# Swapping side chains on a nanobody against ribosomal protein L31e

The target, 50S ribosomal protein L31e from unclassified Candidatus Bathyarchaeota (possibly one domain of it): MSLVMVRIPKKIAKQWVLRHEKDGLDEYNISIFLKLQYELKNYELTPERLLLFTMHFQKRGGQPMRAKLWVRERKINDVVELILIRAHAEPL

The starting nanobody: QVQLQESGGGLVQAGGSLRLSCAASGNISSFASLGWYRQAPGKEREFVAGILDDYIDYADSVKGRFTISRDNAKNTVYLQMNSLKPEDTAVYYCAANRANRSRRYWGQGTQVTVSS

The predicted pose of the binder on its target:
């Protein structure tokens, strides 16, 4: 099993993640979600380069939200890097 | 089920051009990821070009020479290959994925052979 690492570029974090912090989105939650989804769905078994994930999130007592996460996969030896290239969030 | 069928492969001299097509039996707009992969003899299948919604990416070895596109009205994905080199010789596969799914749909492949 390869080591999975998530990278969220500063521009993406500033432009999209922080905008929705009040709705319950943050970099840690995205990183954990991407690692778990990638491992649970066995993406390592296929040659993937571009992946689309849908993440649900909600601040306690707030509006339930859905994010689309555009991800580029890079495999170098035993390391899989998941790079968040775009995100878009909307109410459920 | 979705079926993908490649066409447009063949024999071409180095420096030449070829256009691959991938026709889908289902609605191509339902896929989040559409792409082209290739496999040369004795090598693993490798990424060539892909579309993720409106985002496009290419393998470094083909940047500037290959162009991926899609035509939703014709339910088809294309790969325009220019300035072909012998090292581009491979079986080319079309592939598609829905969002949040590991299931990948593959075509049967089309042979591209580039002679010097």
């Amino acid at each position: 099993m390869s080591l999975v690492m998530v990278r969220i570029p500063k521009k993406i974090a500033k432009q999209w993640v922080l905008r929705h912090e009040k709705d319950g989105l943050d970099e840690y939650n995205i990183s954990i979600f991407l690692k778990l989804q990638y491992e649970l769905k066995n993406y390592e078994l296929t040659p993937e380069r571009l992946l689309l994930f849908t993440m649900h999130f909600q601040k306690r007592g707030g509006q339930p939200m859905r994010a689309k996460l555009w991800v580029r996969e890079r495999k170098i030896n035993d390391v899989v890097e998941l790079i968040l290239i775009r995100a878009h969030a909307e109410p459920l | 089920q979705v079926q993908l069928q490649e066409s447009g492969g063949g024999l071409v001299q180095a420096g030449g051009s070829l256009r691959l097509s991938c026709a889908a039996s289902g609605n191509i707009s339902s896929f989040a990821s559409l792409g082209w992969y290739r496999q040369a003899p004795g090598k693993e299948r490798e990424f060539v070009a892909g579309i993720l919604d409106d985002y496009i990416d290419y393998a470094d070895s083909v940047k500037g020479r290959f162009t991926i596109s899609r035509d939703n009205a014709k339910n088809t994905v294309y790969l325009q290959m220019n300035s072909l080199k012998p090292e581009d010789t491979a079986v080319y596969y079309c592939a598609a994925n829905r969002a949040n799914r590991s299931r990948r749909y593959w075509g049967q492949g089309t042979q591209v052979t580039v002679s010097s």

The site centres on a target strand running from E48 to T54, where L50, L51, L52 and F53 offer hydrophobic surface. Nearby lie the target's P47, W70 and I85 and its positively charged K68, R72 and R86. The nanobody meets them with its three binding loops, CDR1, CDR2 and CDR3, and part of its framework. Numbering is sequential along each chain and follows no antibody scheme.

Every structure and binding effect described here is predicted by computation, not measured. Each mutant is compared with the template, the best design so far.

## D53Y, N100M and R104K

In CDR2, D53 forms a salt bridge with target K68 and rests on W70. In CDR3, N100 hydrogen-bonds with target K41, L52 and T54 and lies against F53, while R104 pairs with target E48. The mutant ranks far lower. It has no reliable pose, and although two swaps remove polar contacts, the blame cannot be divided.

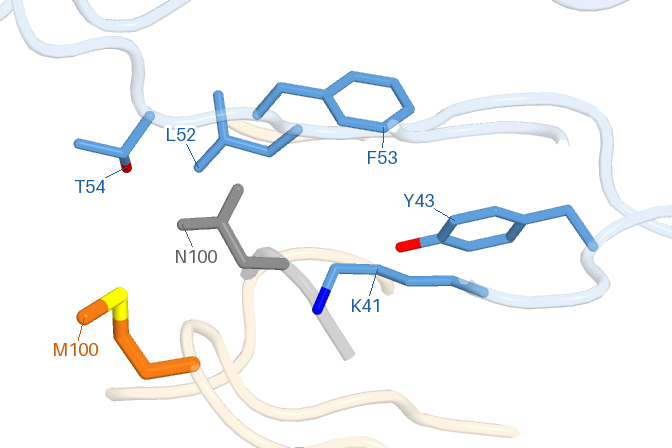
N100M overlaid on the template's pose near target K41 and L52 to T54, with the old side chain gray, the new one orange and target residues blue. Throughout, dashed lines are the polar contacts of just the one model drawn; the text goes by what most predictions agree on, which may be fewer bonds.

## N97Q

N97, in CDR3, only grazes target E48. Lengthening it by one carbon gives a mutant expected to be a much weaker binder. Its placement is uncertain, and so light a contact does not explain the loss.

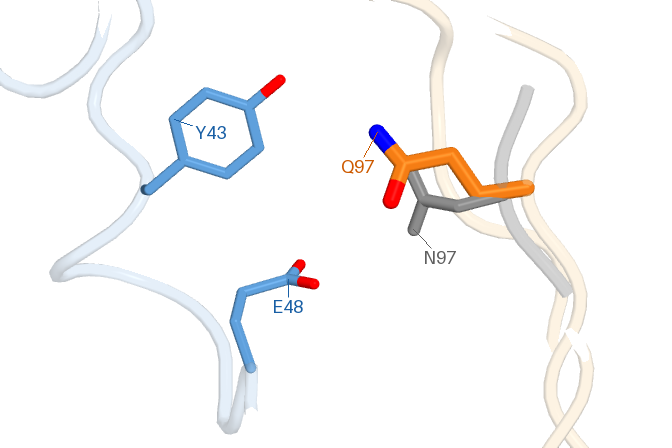
N97Q superimposed on the template's pose, beside target Y43 and E48.

## A32V, D54T and R104E

A32 in CDR1 touches target L52, D54 in CDR2 pairs with target R86, and R104 with target E48. Together these swaps rank lower. No dependable pose emerges; giving up both salt bridges is a plausible cause.

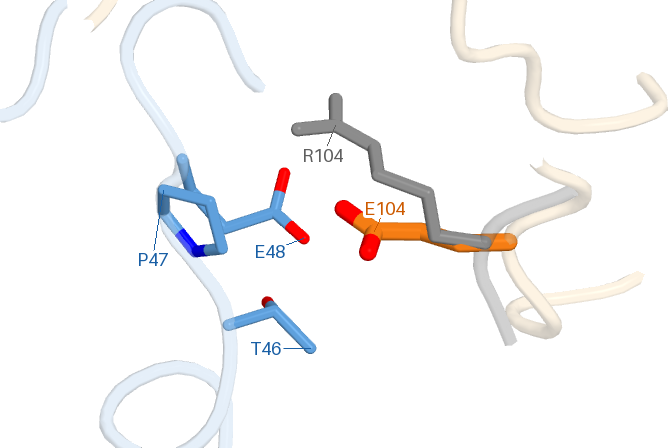
R104E overlaid on the template's pose, near target T46, P47 and E48.

## D57E

D57, in CDR2, forms salt bridges with target R49 and R72 and lies against L50. The glutamate mutant is expected to be a weaker binder. Its contacts are uncertain, but since the charge is unchanged, aspartate's shorter reach probably matters.

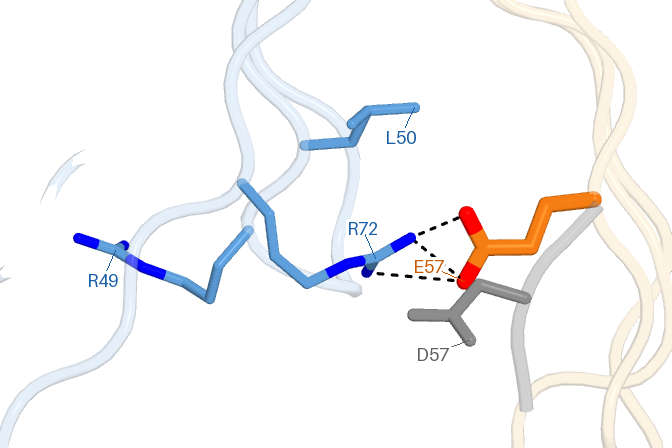
D57E with target R49, L50 and R72.

## I51D

I51, in CDR2, merely brushes target L50. With aspartate here, the design ranks far lower. The model cannot place it with confidence. This position usually faces a nanobody's core, where a charge could unsettle the loop.

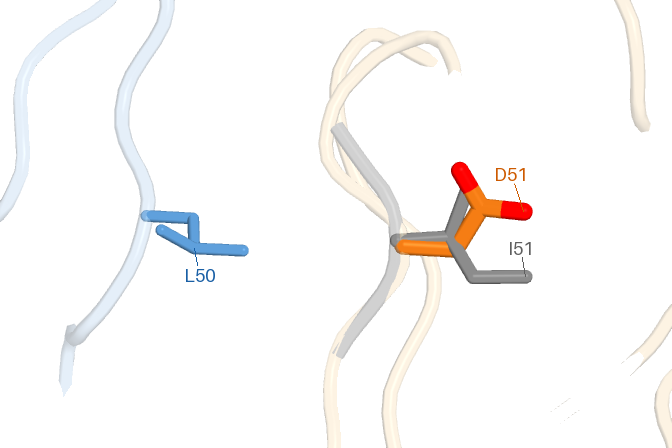
I51D set onto the template's pose beside target L50.

## D53M, D54Y and N100W

D53 and D54 pair with target K68 and R86, and N100 bonds to the target strand. A much weaker binder is expected from this mutant. No pose is trustworthy, and either the lost polar contacts or the added bulk could be responsible.

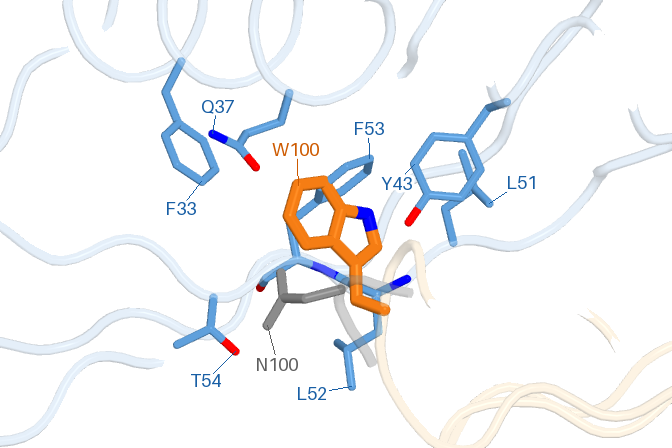
N100W overlaid on the template's pose, among target F33, Q37, Y43 and L51 to T54.

## I56T, A99E and R103G

A99, in CDR3, rests on target L52. Neither I56 in CDR2 nor R103 in CDR3 has a lasting target contact. This mutant ranks far higher and becomes the template, carrying all three swaps forward.

E99 still lies against target L52 and adds a hydrogen bond to T54, while T56 and G103 make no steady contact. The wider interface shifts too. Framework residues Y37 and F47 engage target E48, and N97 reaches target L51. Meanwhile D53 loses its salt bridge to target K68, D57 its bridge to R49, and Y55 its hydrogen bond to R72. The new bond at E99 may help, as may a more flexible CDR3, but no single swap can be credited.

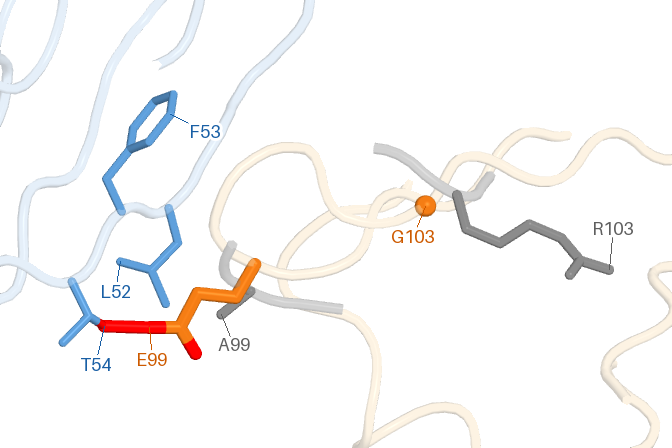
A99E and R103G with target L52, F53 and T54.

## E99G

E99 touches target L52 and hydrogen-bonds to T54. Removing its side chain makes the mutant rank far lower. The pose becomes unreliable, suggesting that the side chain supports this interface. Glycine also loosens the backbone, so this does not establish glutamate's advantage over the original alanine.

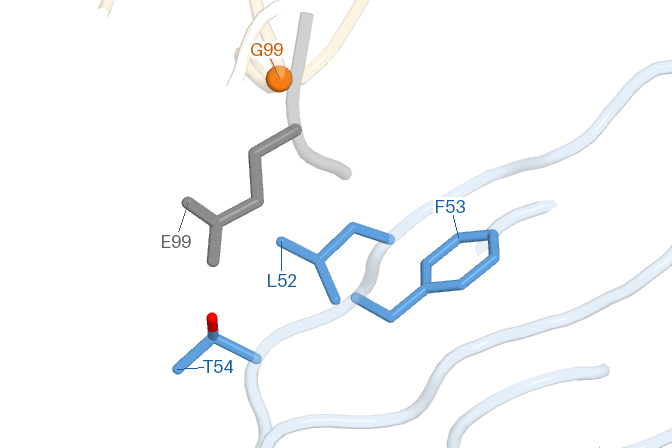
E99G superimposed on the template's pose, near target L52, F53 and T54.

## I51V, L52N and Y55K

In CDR2, I51 grazes target L50, the nanobody's L52 nestles against target L50, L51, L52 and W70, and Y55 lies on target I85. The combination is expected to be a much weaker binder. It finds no convincing pose, perhaps because polar groups now face hydrophobic surface.

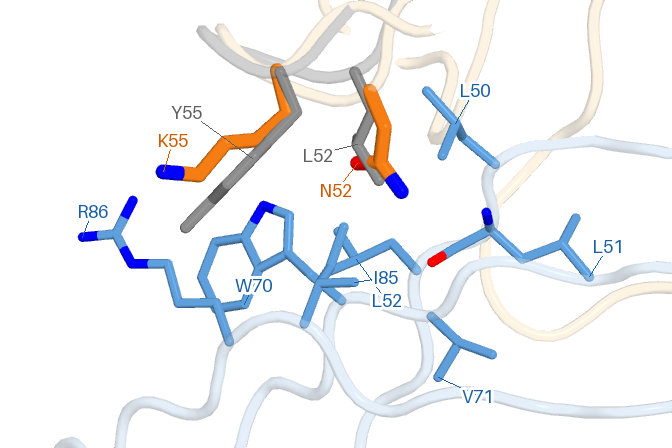
L52N and Y55K overlaid on the template's pose, near target L50 to L52, W70, I85 and R86.

## S33I

S33, in CDR1, sits against target L50 and hydrogen-bonds to its backbone. The isoleucine mutant ranks far lower. Its contacts cannot be trusted, but isoleucine lacks the hydroxyl for that bond and probably needs more room.

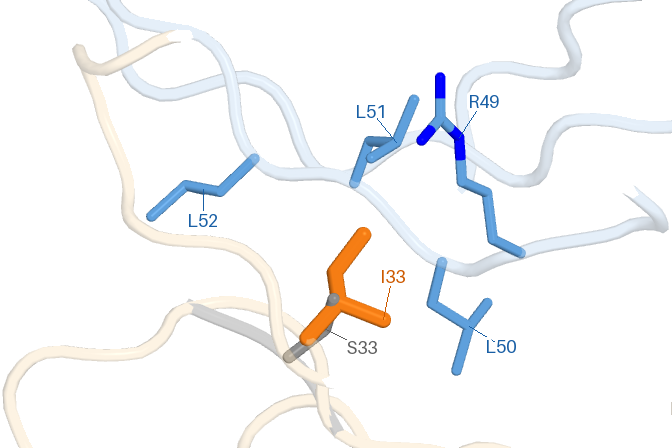
S33I set onto the template's pose, along target R49 to L52.

## N100L

N100 bonds through its backbone to target K41 and L52, touches F53, and offers its side chain to the backbone of T54. Leucine is expected to make a much weaker binder. No firm pose results. The two side chains have similar shapes, which points to the lost amide as the cause.

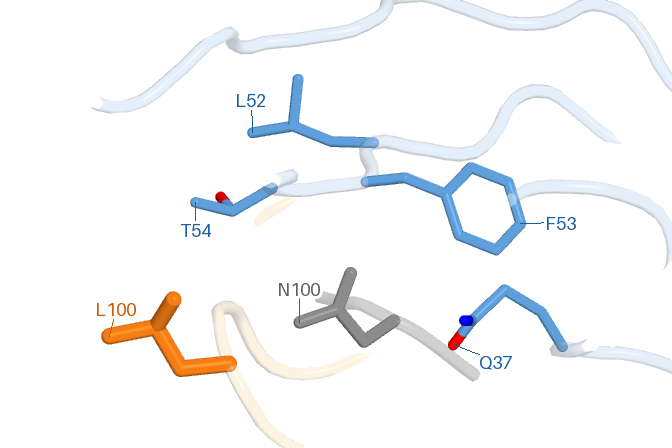
N100L overlaid on the template's pose, near target Q37 and L52 to T54.

## N100T

This swap puts a hydroxyl in place of the amide that bonds to target T54. The mutant ranks far lower. Its placement is doubtful; a shorter, branched side chain may be unable to make the same bond, even though it is polar.

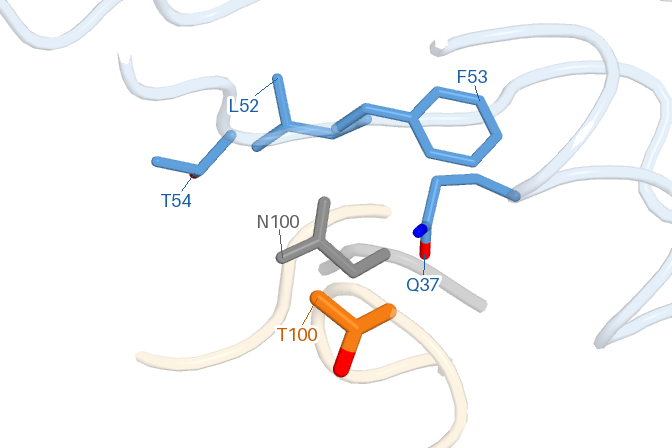
N100T with target Q37, L52, F53 and T54.

## Y55Q

The ring of Y55 rests on target I85. With glutamine, the design is expected to be a weaker binder. Q55 still touches I85, but N97 and R101 lose contact with target L51, and R104 with target R49. The ring may help hold the whole nanobody in position.

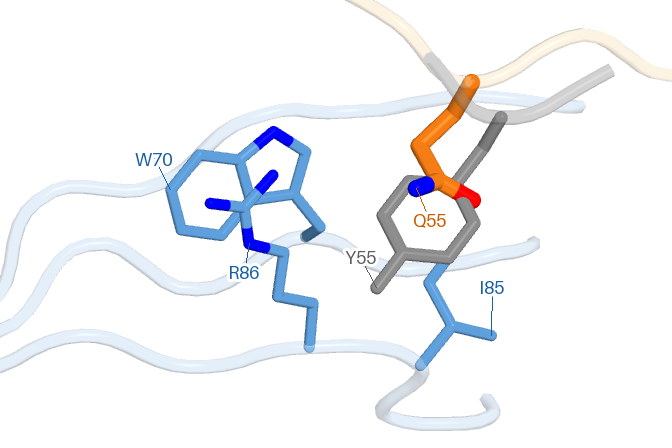
Y55Q with target W70, I85 and R86.

## N100I

Here a branched hydrocarbon replaces the asparagine lying against target F53 and bonding to T54. The mutant ranks far lower, with no credible pose. As with leucine, hydrophobic contact apparently cannot substitute for the amide.

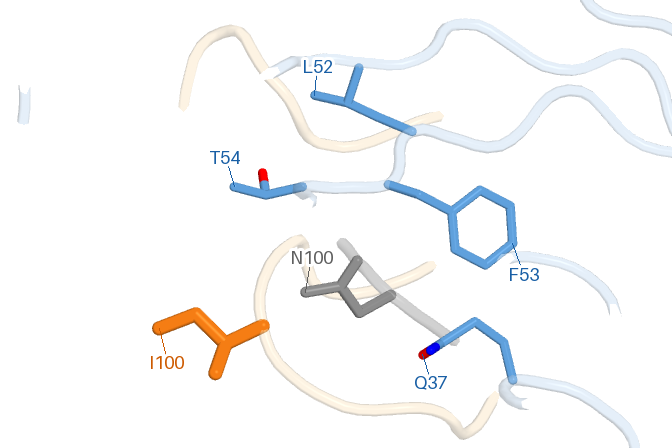
N100I superimposed on the template's pose, near target Q37 and L52 to T54.

## N97T, N100T and R104E

In this template N97 hydrogen-bonds to target R49 and touches L51, N100 bonds to the strand, and R104 lies against target T46 and R49. The expectation for this mutant is a much weaker binder.

T97 only skims target E48. T100 keeps the backbone pairing with target L52 but loses F53 and T54. E104 hydrogen-bonds to target T46, yet sits near the like charge of E48. R101 also loses its bond to the backbone of target Q37. N100T is very costly alone, so it may account for much of the drop.

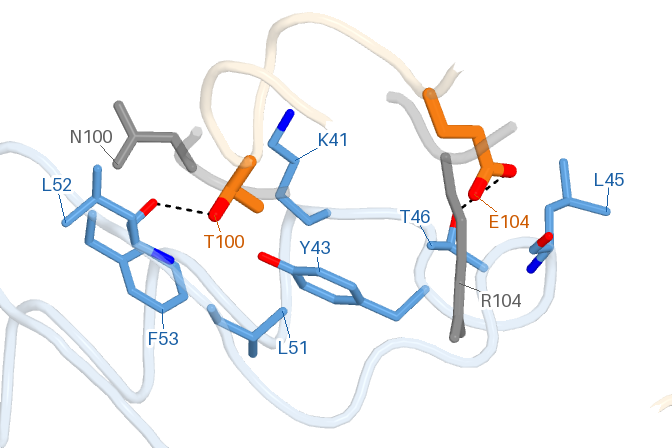
N100T and R104E among target K41, Y43, L45, T46 and L51 to F53.

## L52V

The nanobody's L52 fills the space among target L50, L51, L52 and W70. Shortened to valine, it gives a mutant that ranks lower. V52 no longer reaches target L51, and R104 leaves target R49, although D53 regains its salt bridge with target K68. Valine probably underfills the patch.

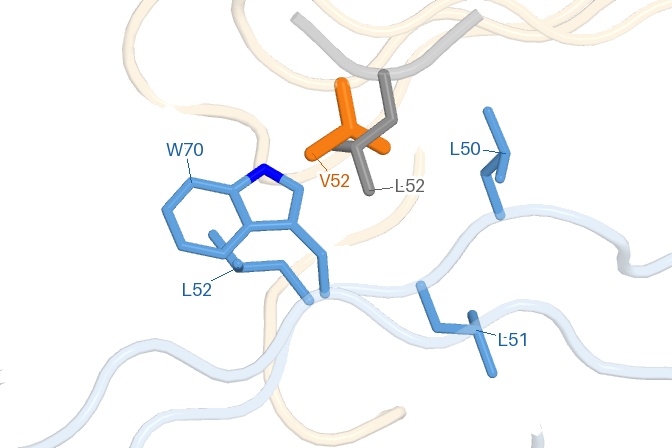
L52V with target L50, L51, L52 and W70.

## D57Q

D57 now forms its salt bridge with target R72. The glutamine mutant is expected to be a much weaker binder, and its pose is unresolved. Taken with D57E on the earlier template, this suggests that both charge and short length matter.

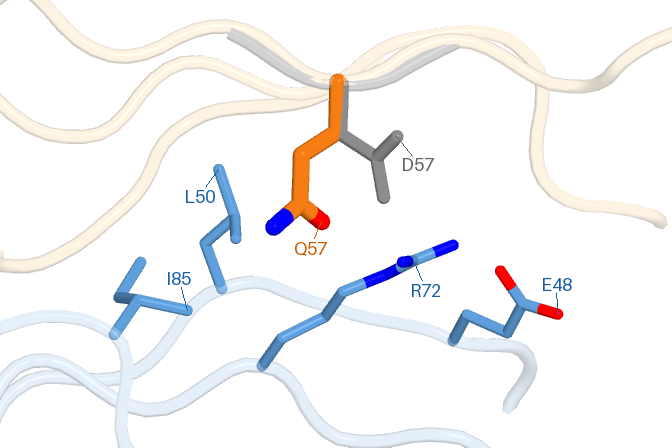
D57Q overlaid on the template's pose, near target E48, L50, R72 and I85.

## N97Y

N97 hydrogen-bonds to target R49 and touches L51. The tyrosine mutant ranks higher and becomes the template.

Y97 gives up that bond and lies against both R49 and L51. Y55 recovers its hydrogen bond to target R72, R104 moves from target R49 to E44, and N100 loses its backbone bond to target K41. A broad, flat ring probably covers arginine and leucine well. Extra length alone seems insufficient, given glutamine's poor result on the starting design.

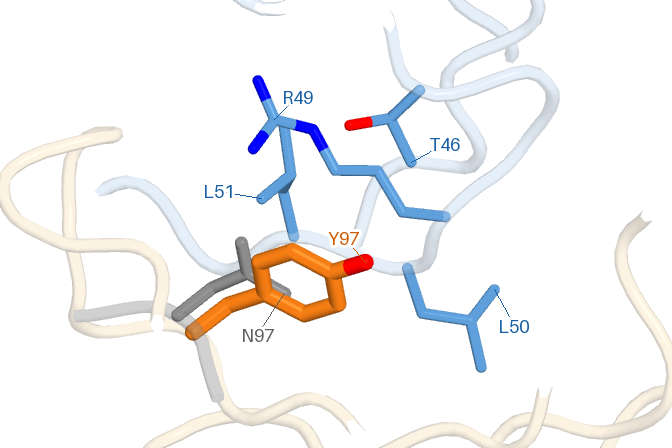
N97Y with target T46, R49, L50 and L51.

## I51D, L52F and Y55F

I51 lightly touches target L50, the nanobody's L52 sits in the patch beside target W70, and Y55 contacts target L50 and I85 while bonding to R72. This mutant ranks far lower and has no reliable pose. I51D was very costly alone, so the two phenylalanines cannot be judged separately.

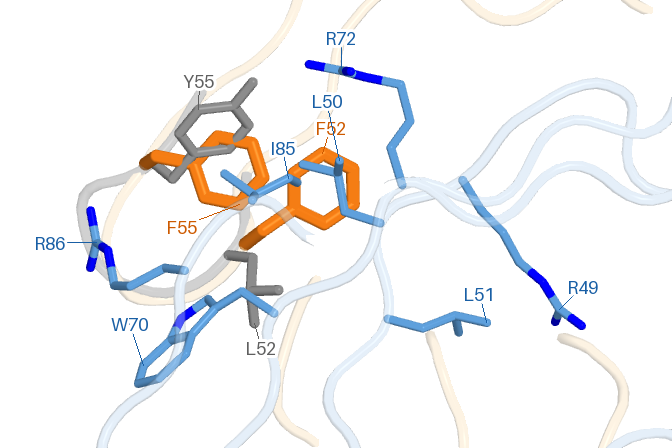
L52F and Y55F set onto the template's pose, near target R49 to L51, W70, R72, I85 and R86.

## What this target wants from a binder

The best design carries I56T, N97Y, A99E and R103G. It ranks far higher than the starting nanobody, and its interface is predicted with confidence.

Its sequence: QVQLQESGGGLVQAGGSLRLSCAASGNISSFASLGWYRQAPGKEREFVAGILDDYTDYADSVKGRFTISRDNAKNTVYLQMNSLKPEDTAVYYCAAYRENRSGRYWGQGTQVTVSS

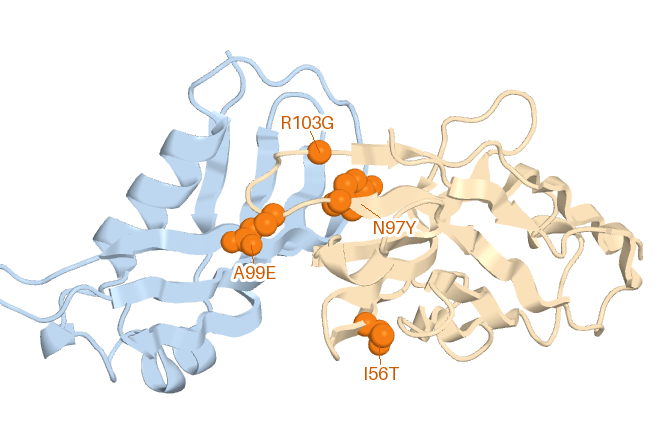
The final complex, with the target pale blue, the nanobody pale orange and side chains that differ from the start as orange spheres.

The predictions favor a binder that covers the target strand's hydrophobic side chains while hydrogen-bonding to its backbone. The nanobody's L52 suits the patch formed by target L50 to L52 and W70. Tyrosine suits position 97, over target R49 and L51, and position 55, against target I85 and R72.

The favored polar residues are a small serine at 33 for the backbone of target L50, asparagine at 100 for the backbone of T54, glutamate at 99 for T54 itself, and a short aspartate at 57 for target R72. D54 and R104 add salt bridges to target R86 and E44, though neither is tested alone.

The predictions argue against a charge at 51, a smaller residue at 52, glycine at 99, or a longer side chain at 57. They also disfavor trading the hydrogen-bonding groups at 33 and 100 for hydrocarbon, even where the neighbouring target surface is hydrophobic.